Side-chain changes in a minibinder against ribonuclease P protein component 2

Target, from Methanosalsum natronophilum: MKILPPTLRKKKRYIAFEVVSHNTVSREDLIREIFSAASSLVGDVGSSECEIRLLQYNFPIGIIRCRHKKAGISRAILATVNRVQNEPVAINVLGVSGTISNATQKYVDKVNTFKFNEL

Starting minibinder, 87 residues: QHIRLYALFAGYNVILIVDADDPKDIDLAELRRGDLLYPLFLGPPPGYSYEERRAAELRAISPEVSDEQRDEANAAAKEFLRAYFAQ

Predicted structure:
Amino acid sequence: MKILPPTLRKKKRYIAFEVVSHNTVSREDLIREIFSAASSLVGDVGSSECEIRLLQYNFPIGIIRCRHKKAGISRAILATVNRVQNEPVAINVLGVSGTISNATQKYVDKVNTFKFNEL
Amino acid sequence: QHIRLYALFAGYNVILIVDADDPKDIDLAELRRGDLLYPLFLGPPPGYSYEERRAAELRAISPEVSDEQRDEANAAAKEFLRAYFAQ
Repeated sequence: MKILPPTLRKKKRYIAFEVVSHNTVSREDLIREIFSAASSLVGDVGSSECEIRLLQYNFPIGIIRCRHKKAGISRAILATVNRVQNEPVAINVLGVSGTISNATQKYVDKVNTFKFNEL
Repeated sequence: QHIRLYALFAGYNVILIVDADDPKDIDLAELRRGDLLYPLFLGPPPGYSYEERRAAELRAISPEVSDEQRDEANAAAKEFLRAYFAQ
């Protein structure tokens, strides 16, 4: 395993999101549509440069990781996902963070609190 | 007033908040500064609640919006975003 000094490591960003849909959307189907949207918006090279990875997903909440300089375009990619398996969807970006812990605490927990209060 | 274009793009899966009455009046140079893509990248602007954002997205996926309308808005949004990120 190679260990790099902090100044040589590529910085990442973590984008927390919510899938708004009438029906459950599976992780595998969502991944497929995100990368399809990436290729459609910025081409295969541009998609690869974003270094998008779905780290967490429990419908409807998920977190992707991307390169820090590609956070803007990665959010745009999510915004252009308009269906999964012929199901109309919208992806609501909850926020962007430099760590997965902050993404979870600031954005994922806020959504769960909102849904709990509706009960 | 300041969220007039939201329904045209967000109702079709792209959220773009601009201060314009008509999509043709959008100042592309202002969008290239990145100011008007704030809701797409950072969440709702100050004063725009999570509930309001989610309600708009629920309208965008409602059965009253046809697949053709969603696809047309999505294609327009992609063309716009490609131009924005080509800078």

The site spans strands and helices of the target. The binder's first helix lies along target residues E18, V20, A90, N92 and L94, reaching F114 at one end and the H22 and P88 loops at the other. Its second helix runs from target N82 and R83 past T80 and A76 to S40 and L41. All structures are computed, and each outcome describes how binding is predicted to shift, with nothing measured. Every change is made in the binder, and each design is compared with the parent, the best design up to that point.

R53Q/R70F/L81R is far less likely to bind, by the model. In the parent, R53 hydrogen-bonds to target N92, while R70 and L81 on the second helix rest against target P88 and A76. The variant cannot be placed reliably on the target, and the loss cannot be assigned to any one change.

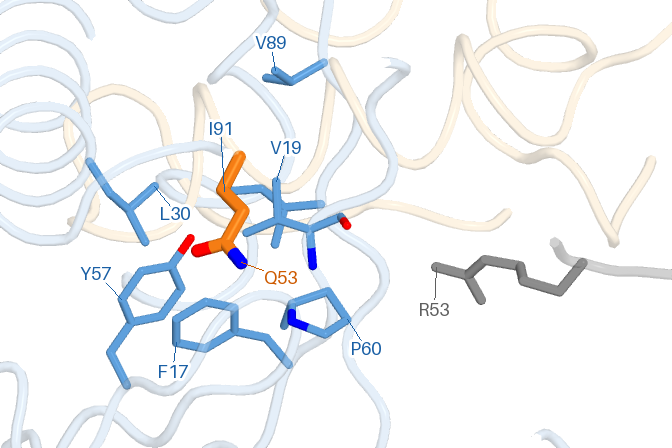
R53Q is overlaid on the parent's pose with target V19, V89 and I91, the old side chain in gray, the new one in orange and target residues in blue. Throughout, dashed lines are the polar contacts of just the one model drawn; the text goes by what most predictions agree on, which may be fewer bonds.

R82K leaves predicted binding about level. On the second helix, arginine hydrogen-bonds to the backbone of target S40 and L41, whereas lysine simply lies against L41. Those bonds appear dispensable, at least when a long, positive side chain remains. The parent is retained.

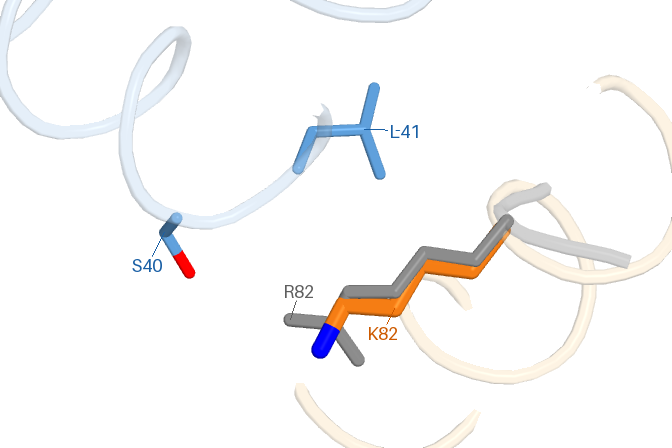
R82K is shown with target S40 and L41.

E51L is predicted to weaken binding greatly. E51, on the first helix, touches target F114, and with leucine there the model finds no dependable arrangement of the complex. A hydrophobic residue might seem a good partner for an aromatic ring, so this contact does not explain the result.

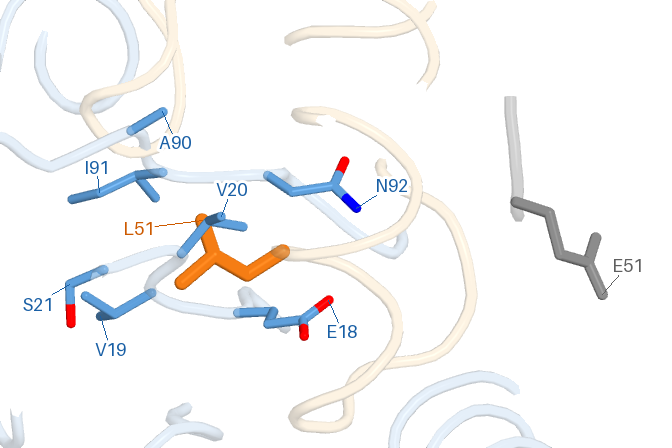
E51L is overlaid on the parent's pose with target E18, V20 and N92.

I61T comes out behind in the prediction. Isoleucine, on the first helix, fits among target V20, S21, H22, P88 and V89. Threonine keeps the backbone hydrogen bond to H22 and adds another bond to it, but loses the packing against V20, S21 and H22. The added bond apparently does not repay the loss of nonpolar surface in this largely hydrophobic niche.

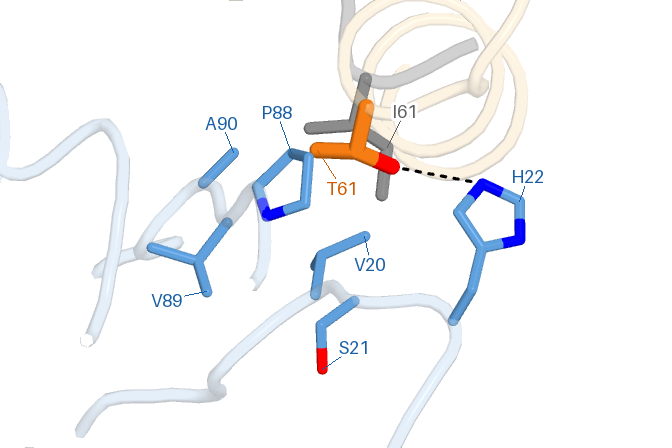
I61T is shown with target V20, H22, P88 and V89.

E51W gives a large predicted loss. The glutamate's contact with target F114 is not replaced by any credible ring stacking, since the binding mode becomes uncertain. Both leucine and tryptophan remove a negative charge and add hydrophobic bulk, and either effect could be responsible.

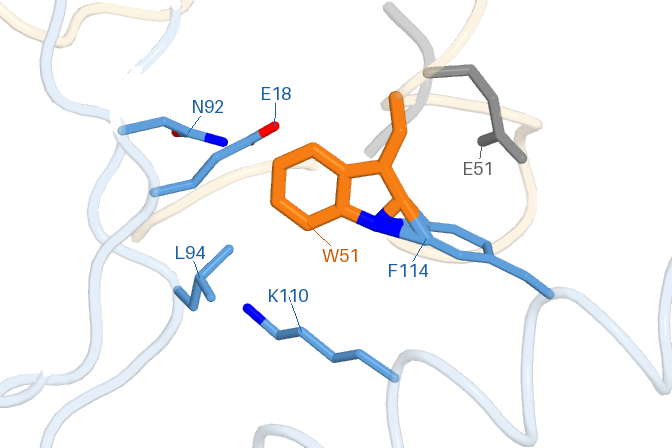
E51W is shown with target E18, L94 and F114.

F41D makes no real difference to the prediction. Both residues at this strand position only graze target R75, and the aspartate forms no salt bridge with it. The neighboring binder residue L42 gains a backbone hydrogen bond to R75, without evident benefit, and the change is not kept.

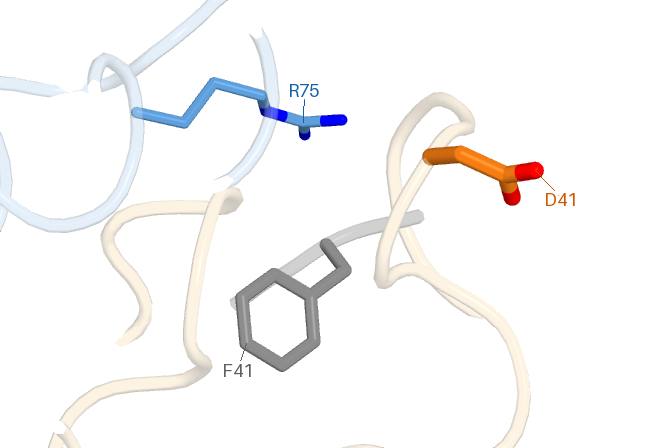
F41D is shown with target R75, the old binder overlaid on the new pose.

N13H/E51D/D71Y scores far below the parent. N13, on a strand, is only marginally in contact with target A79, N82 and I91. E51 meets target F114, and D71 on the second helix makes a hydrogen bond to target N82 and a salt bridge to R83. The variant has no trustworthy placement. Tyrosine cannot supply that salt bridge and aspartate shortens the reach of position 51, but their effects are not separated.

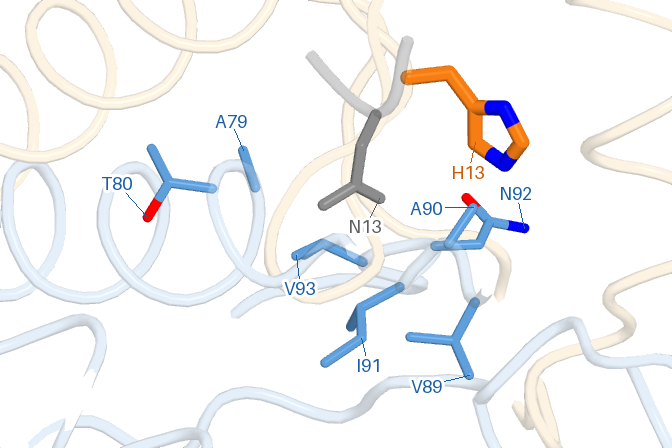
N13H is overlaid on the parent's pose with target A79, I91 and N92.

With R54E, the binder is much less likely to bind, by the model. The salt bridge from this first-helix arginine to target E18 disappears, and binder E57 now sits close to E18, like charge against like. Binder Y50 and R53 also lose their hydrogen bonds to target E18 and N92, and E57 leaves target A90. The arginine probably both offsets the acidic patch and holds the neighboring contacts in register.

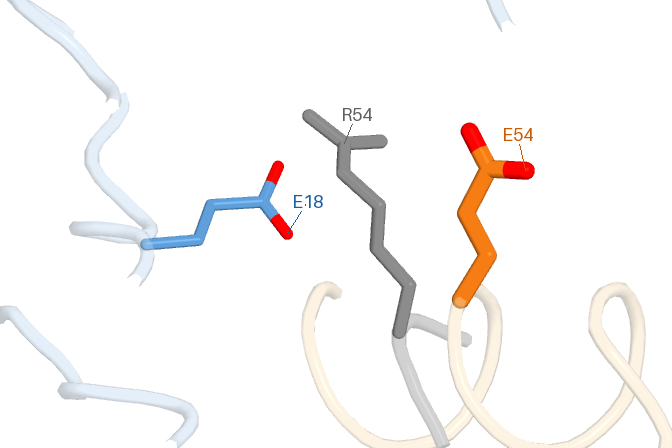
R54E is shown with target E18.

I61V/N74Y/F85L is predicted to weaken binding. Valine stays against target H22, P88 and V89 but no longer reaches V20 or S21. On the second helix, tyrosine lies against target T80 and N82 without the asparagine's hydrogen bond to the T80 backbone, and leucine gives up the phenylalanine's packing on target G72, I73 and A76. The bond from binder R53 to target N92 is also lost. Any of these could contribute.

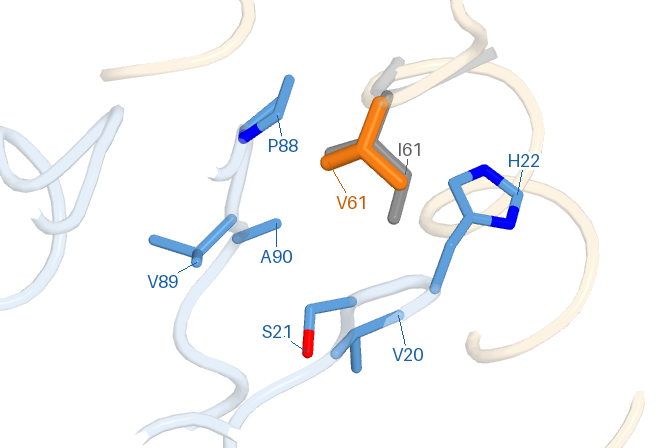
I61V is shown with target V20, H22, P88 and V89.

P39L/R70Y/F85Y falls far behind in the prediction. P39 is a strand residue with no lasting target contact, R70 lies against target P88, and F85 covers target G72, I73 and A76. The model cannot settle on a complex for the variant. An aromatic residue at position 70 has now accompanied a large loss twice, though never as the only change.

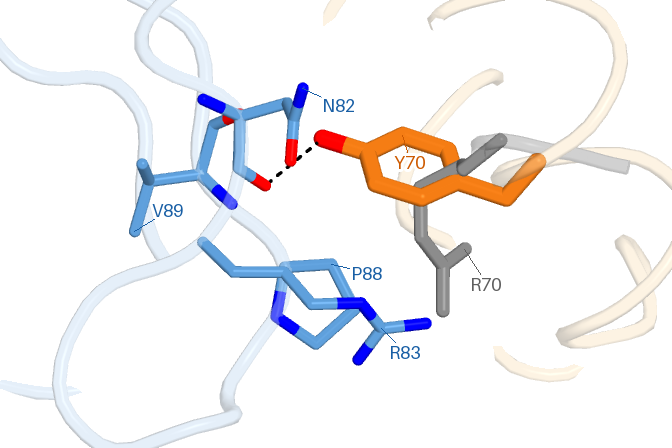
R70Y is shown with target N82, R83 and P88.

L42R scores about the same as the parent and is not carried forward. The loop leucine only brushes target R75, and arginine makes no persistent contact at all. In this pose the position seems too peripheral for the added charge to matter.

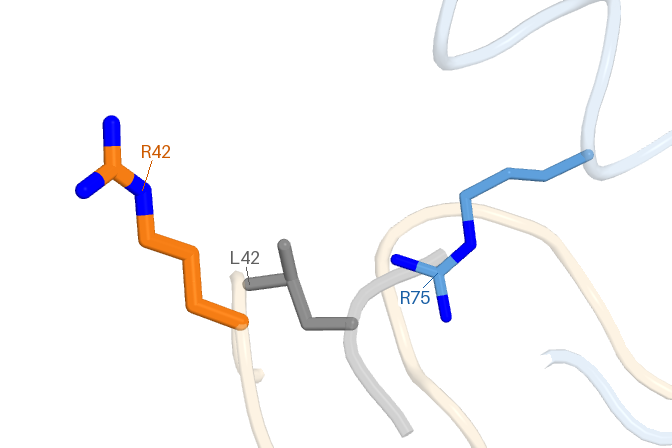
L42R is shown with target R75.

F41N/Y50V/E51V brings a large predicted loss. Y50, on the first helix, hydrogen-bonds to target E18 and nestles against L94, V111 and F114, a combination suited to a ring bearing a hydroxyl. None of the new residues holds on to the target, the binder shifts, and its L58 parts from target V20. Losing the tyrosine is a plausible cause, but position 51 is also sensitive on its own.

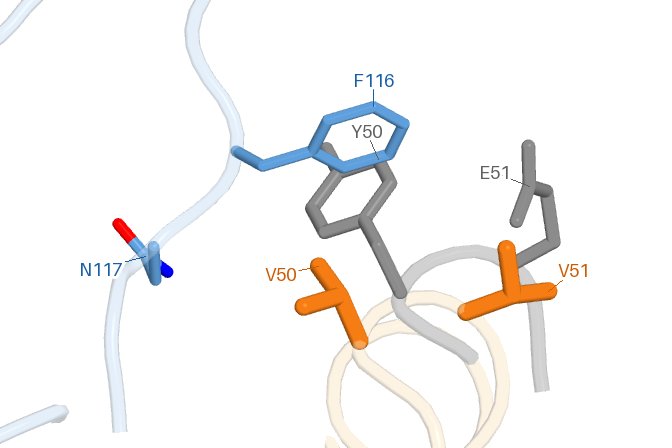
Y50V/E51V is shown with target F116 and N117, the old binder overlaid on the new pose.

E57H is predicted to strengthen binding and becomes the parent. Histidine, on the first helix, lies against the same target residues as glutamate, namely V20, A90 and N92, so the contacts alone do not account for the gain. A mostly neutral ring may suit this uncharged surface better, and it removes a negative charge from the vicinity of target E18.

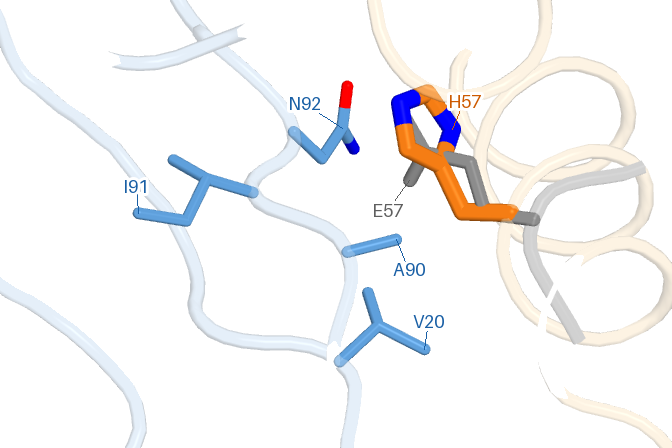
E57H is shown with target V20, A90, I91 and N92.

D25N, made on the E57H parent, is neutral in the prediction and is not kept. Neither residue at this loop position engages the target. Elsewhere binder R82 comes to rest on target L41, with no apparent consequence.

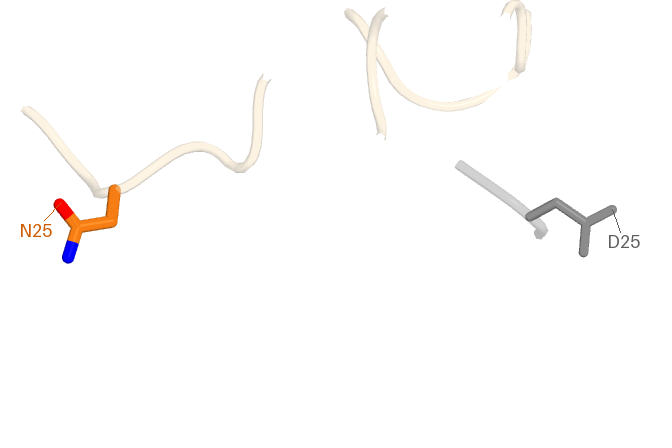
D25N is shown with the old binder overlaid on the new pose and no target residue near enough to draw.

R53L/I61Y/R82I is far less likely to bind, by the model. R53 has only a faint contact with target N92 in this parent, I61 fills the niche by target H22 and P88, and R82 bonds to the backbone of target S40 and L41. No reliable complex emerges. Tyrosine may be too large for the niche, although it is not tested alone.

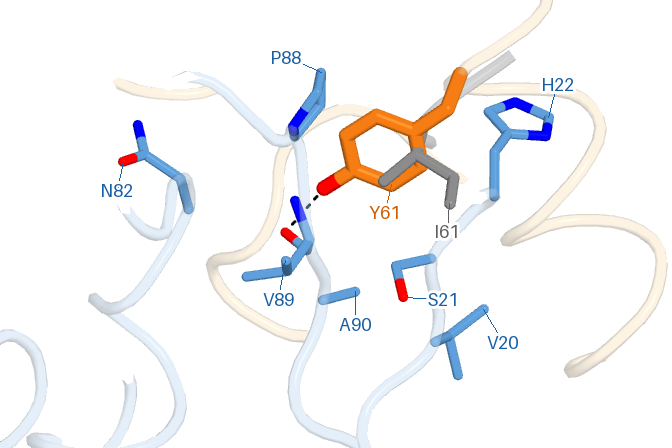
I61Y is shown with target V20, H22, P88 and V89.

A29I/I61V/E64K scores far above the parent and replaces it. Neither strand position 29 nor loop position 64 has a stable target contact, before or after. Valine keeps the backbone bond to target H22 and its packing on H22, P88 and V89, exchanging V20 and S21 for A90. The binder also repositions: its D25 and D27 form salt bridges with target R75, and the backbone of its I26 hydrogen-bonds to that arginine. In return, binder L81 leaves target A76, and F85 leaves G72 and I73. The engagement of R75 plausibly underlies the gain, but no single change can be credited, and I61V was also part of an earlier predicted loss.

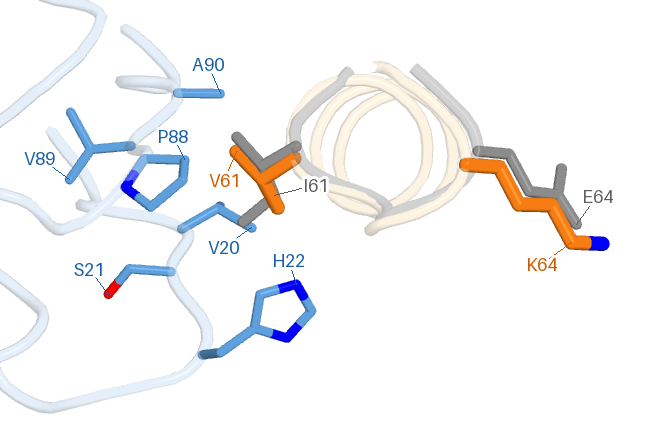
I61V/E64K is shown with target H22, P88, V89 and A90.

L42Q comes out behind the new parent in the prediction. In the shifted pose, this loop leucine lies across target R75, A76 and A79. Glutamine keeps the backbone bond to R75 but loses A79, and new hydrogen bonds from binder R53 to target N92 and V93 and from R82 to target S40 do not compensate. A position that tolerated arginine while peripheral now seems to need a hydrophobic side chain.

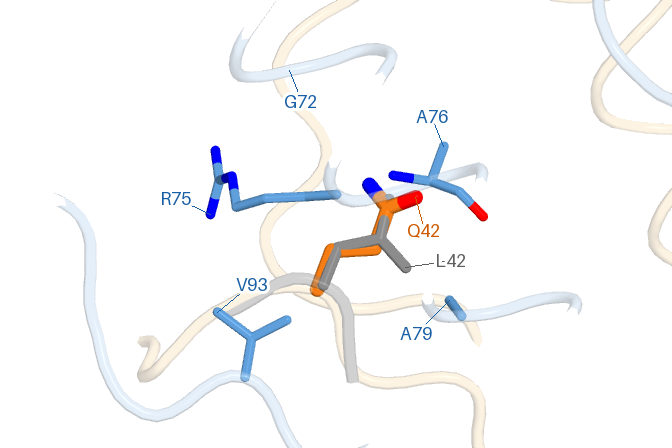
L42Q is shown with target R75, A76 and A79.

The best design overall carries A29I/E57H/I61V/E64K. It is predicted to bind far better than the starting minibinder, and its interface is modelled with confidence.

Final sequence: QHIRLYALFAGYNVILIVDADDPKDIDLIELRRGDLLYPLFLGPPPGYSYEERRAAHLRAVSPKVSDEQRDEANAAAKEFLRAYFAQ

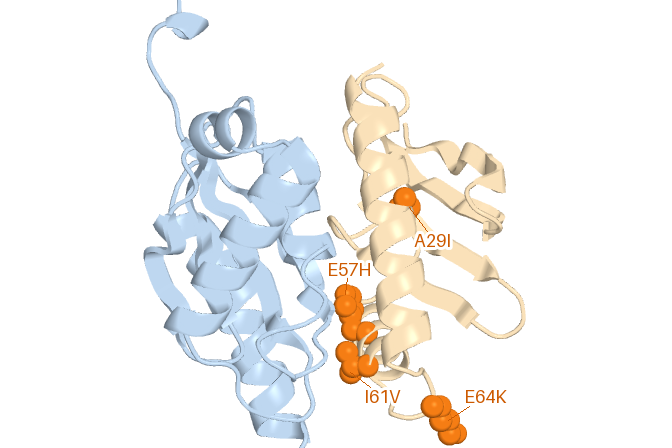
The whole final complex is shown with the target in pale blue, the binder in pale orange and side chains that differ from the start as orange spheres.

On the binder's first helix, the predictions favor a positive residue at 54 to pair with target E18, glutamate at 51, and histidine over glutamate at 57, where the final model adds a hydrogen bond to the backbone of target I91. They favor a branched aliphatic residue at 61 and, less directly, tyrosine at 50. Around target R75, the preferred pose uses acidic residues at binder positions 25 and 27 and leucine at 42. The second helix retains D71, N74 and K78 as polar partners for target R83, N82, T80 and S40, and F85 against A76, though none is tested alone.

The predictions disfavor an acid at 54, leucine or tryptophan at 51, threonine at 61, and glutamine at 42 once that loop meets the target. Aromatic residues at 61, 70, 71 and 74 also warrant caution, but appear only in combined changes.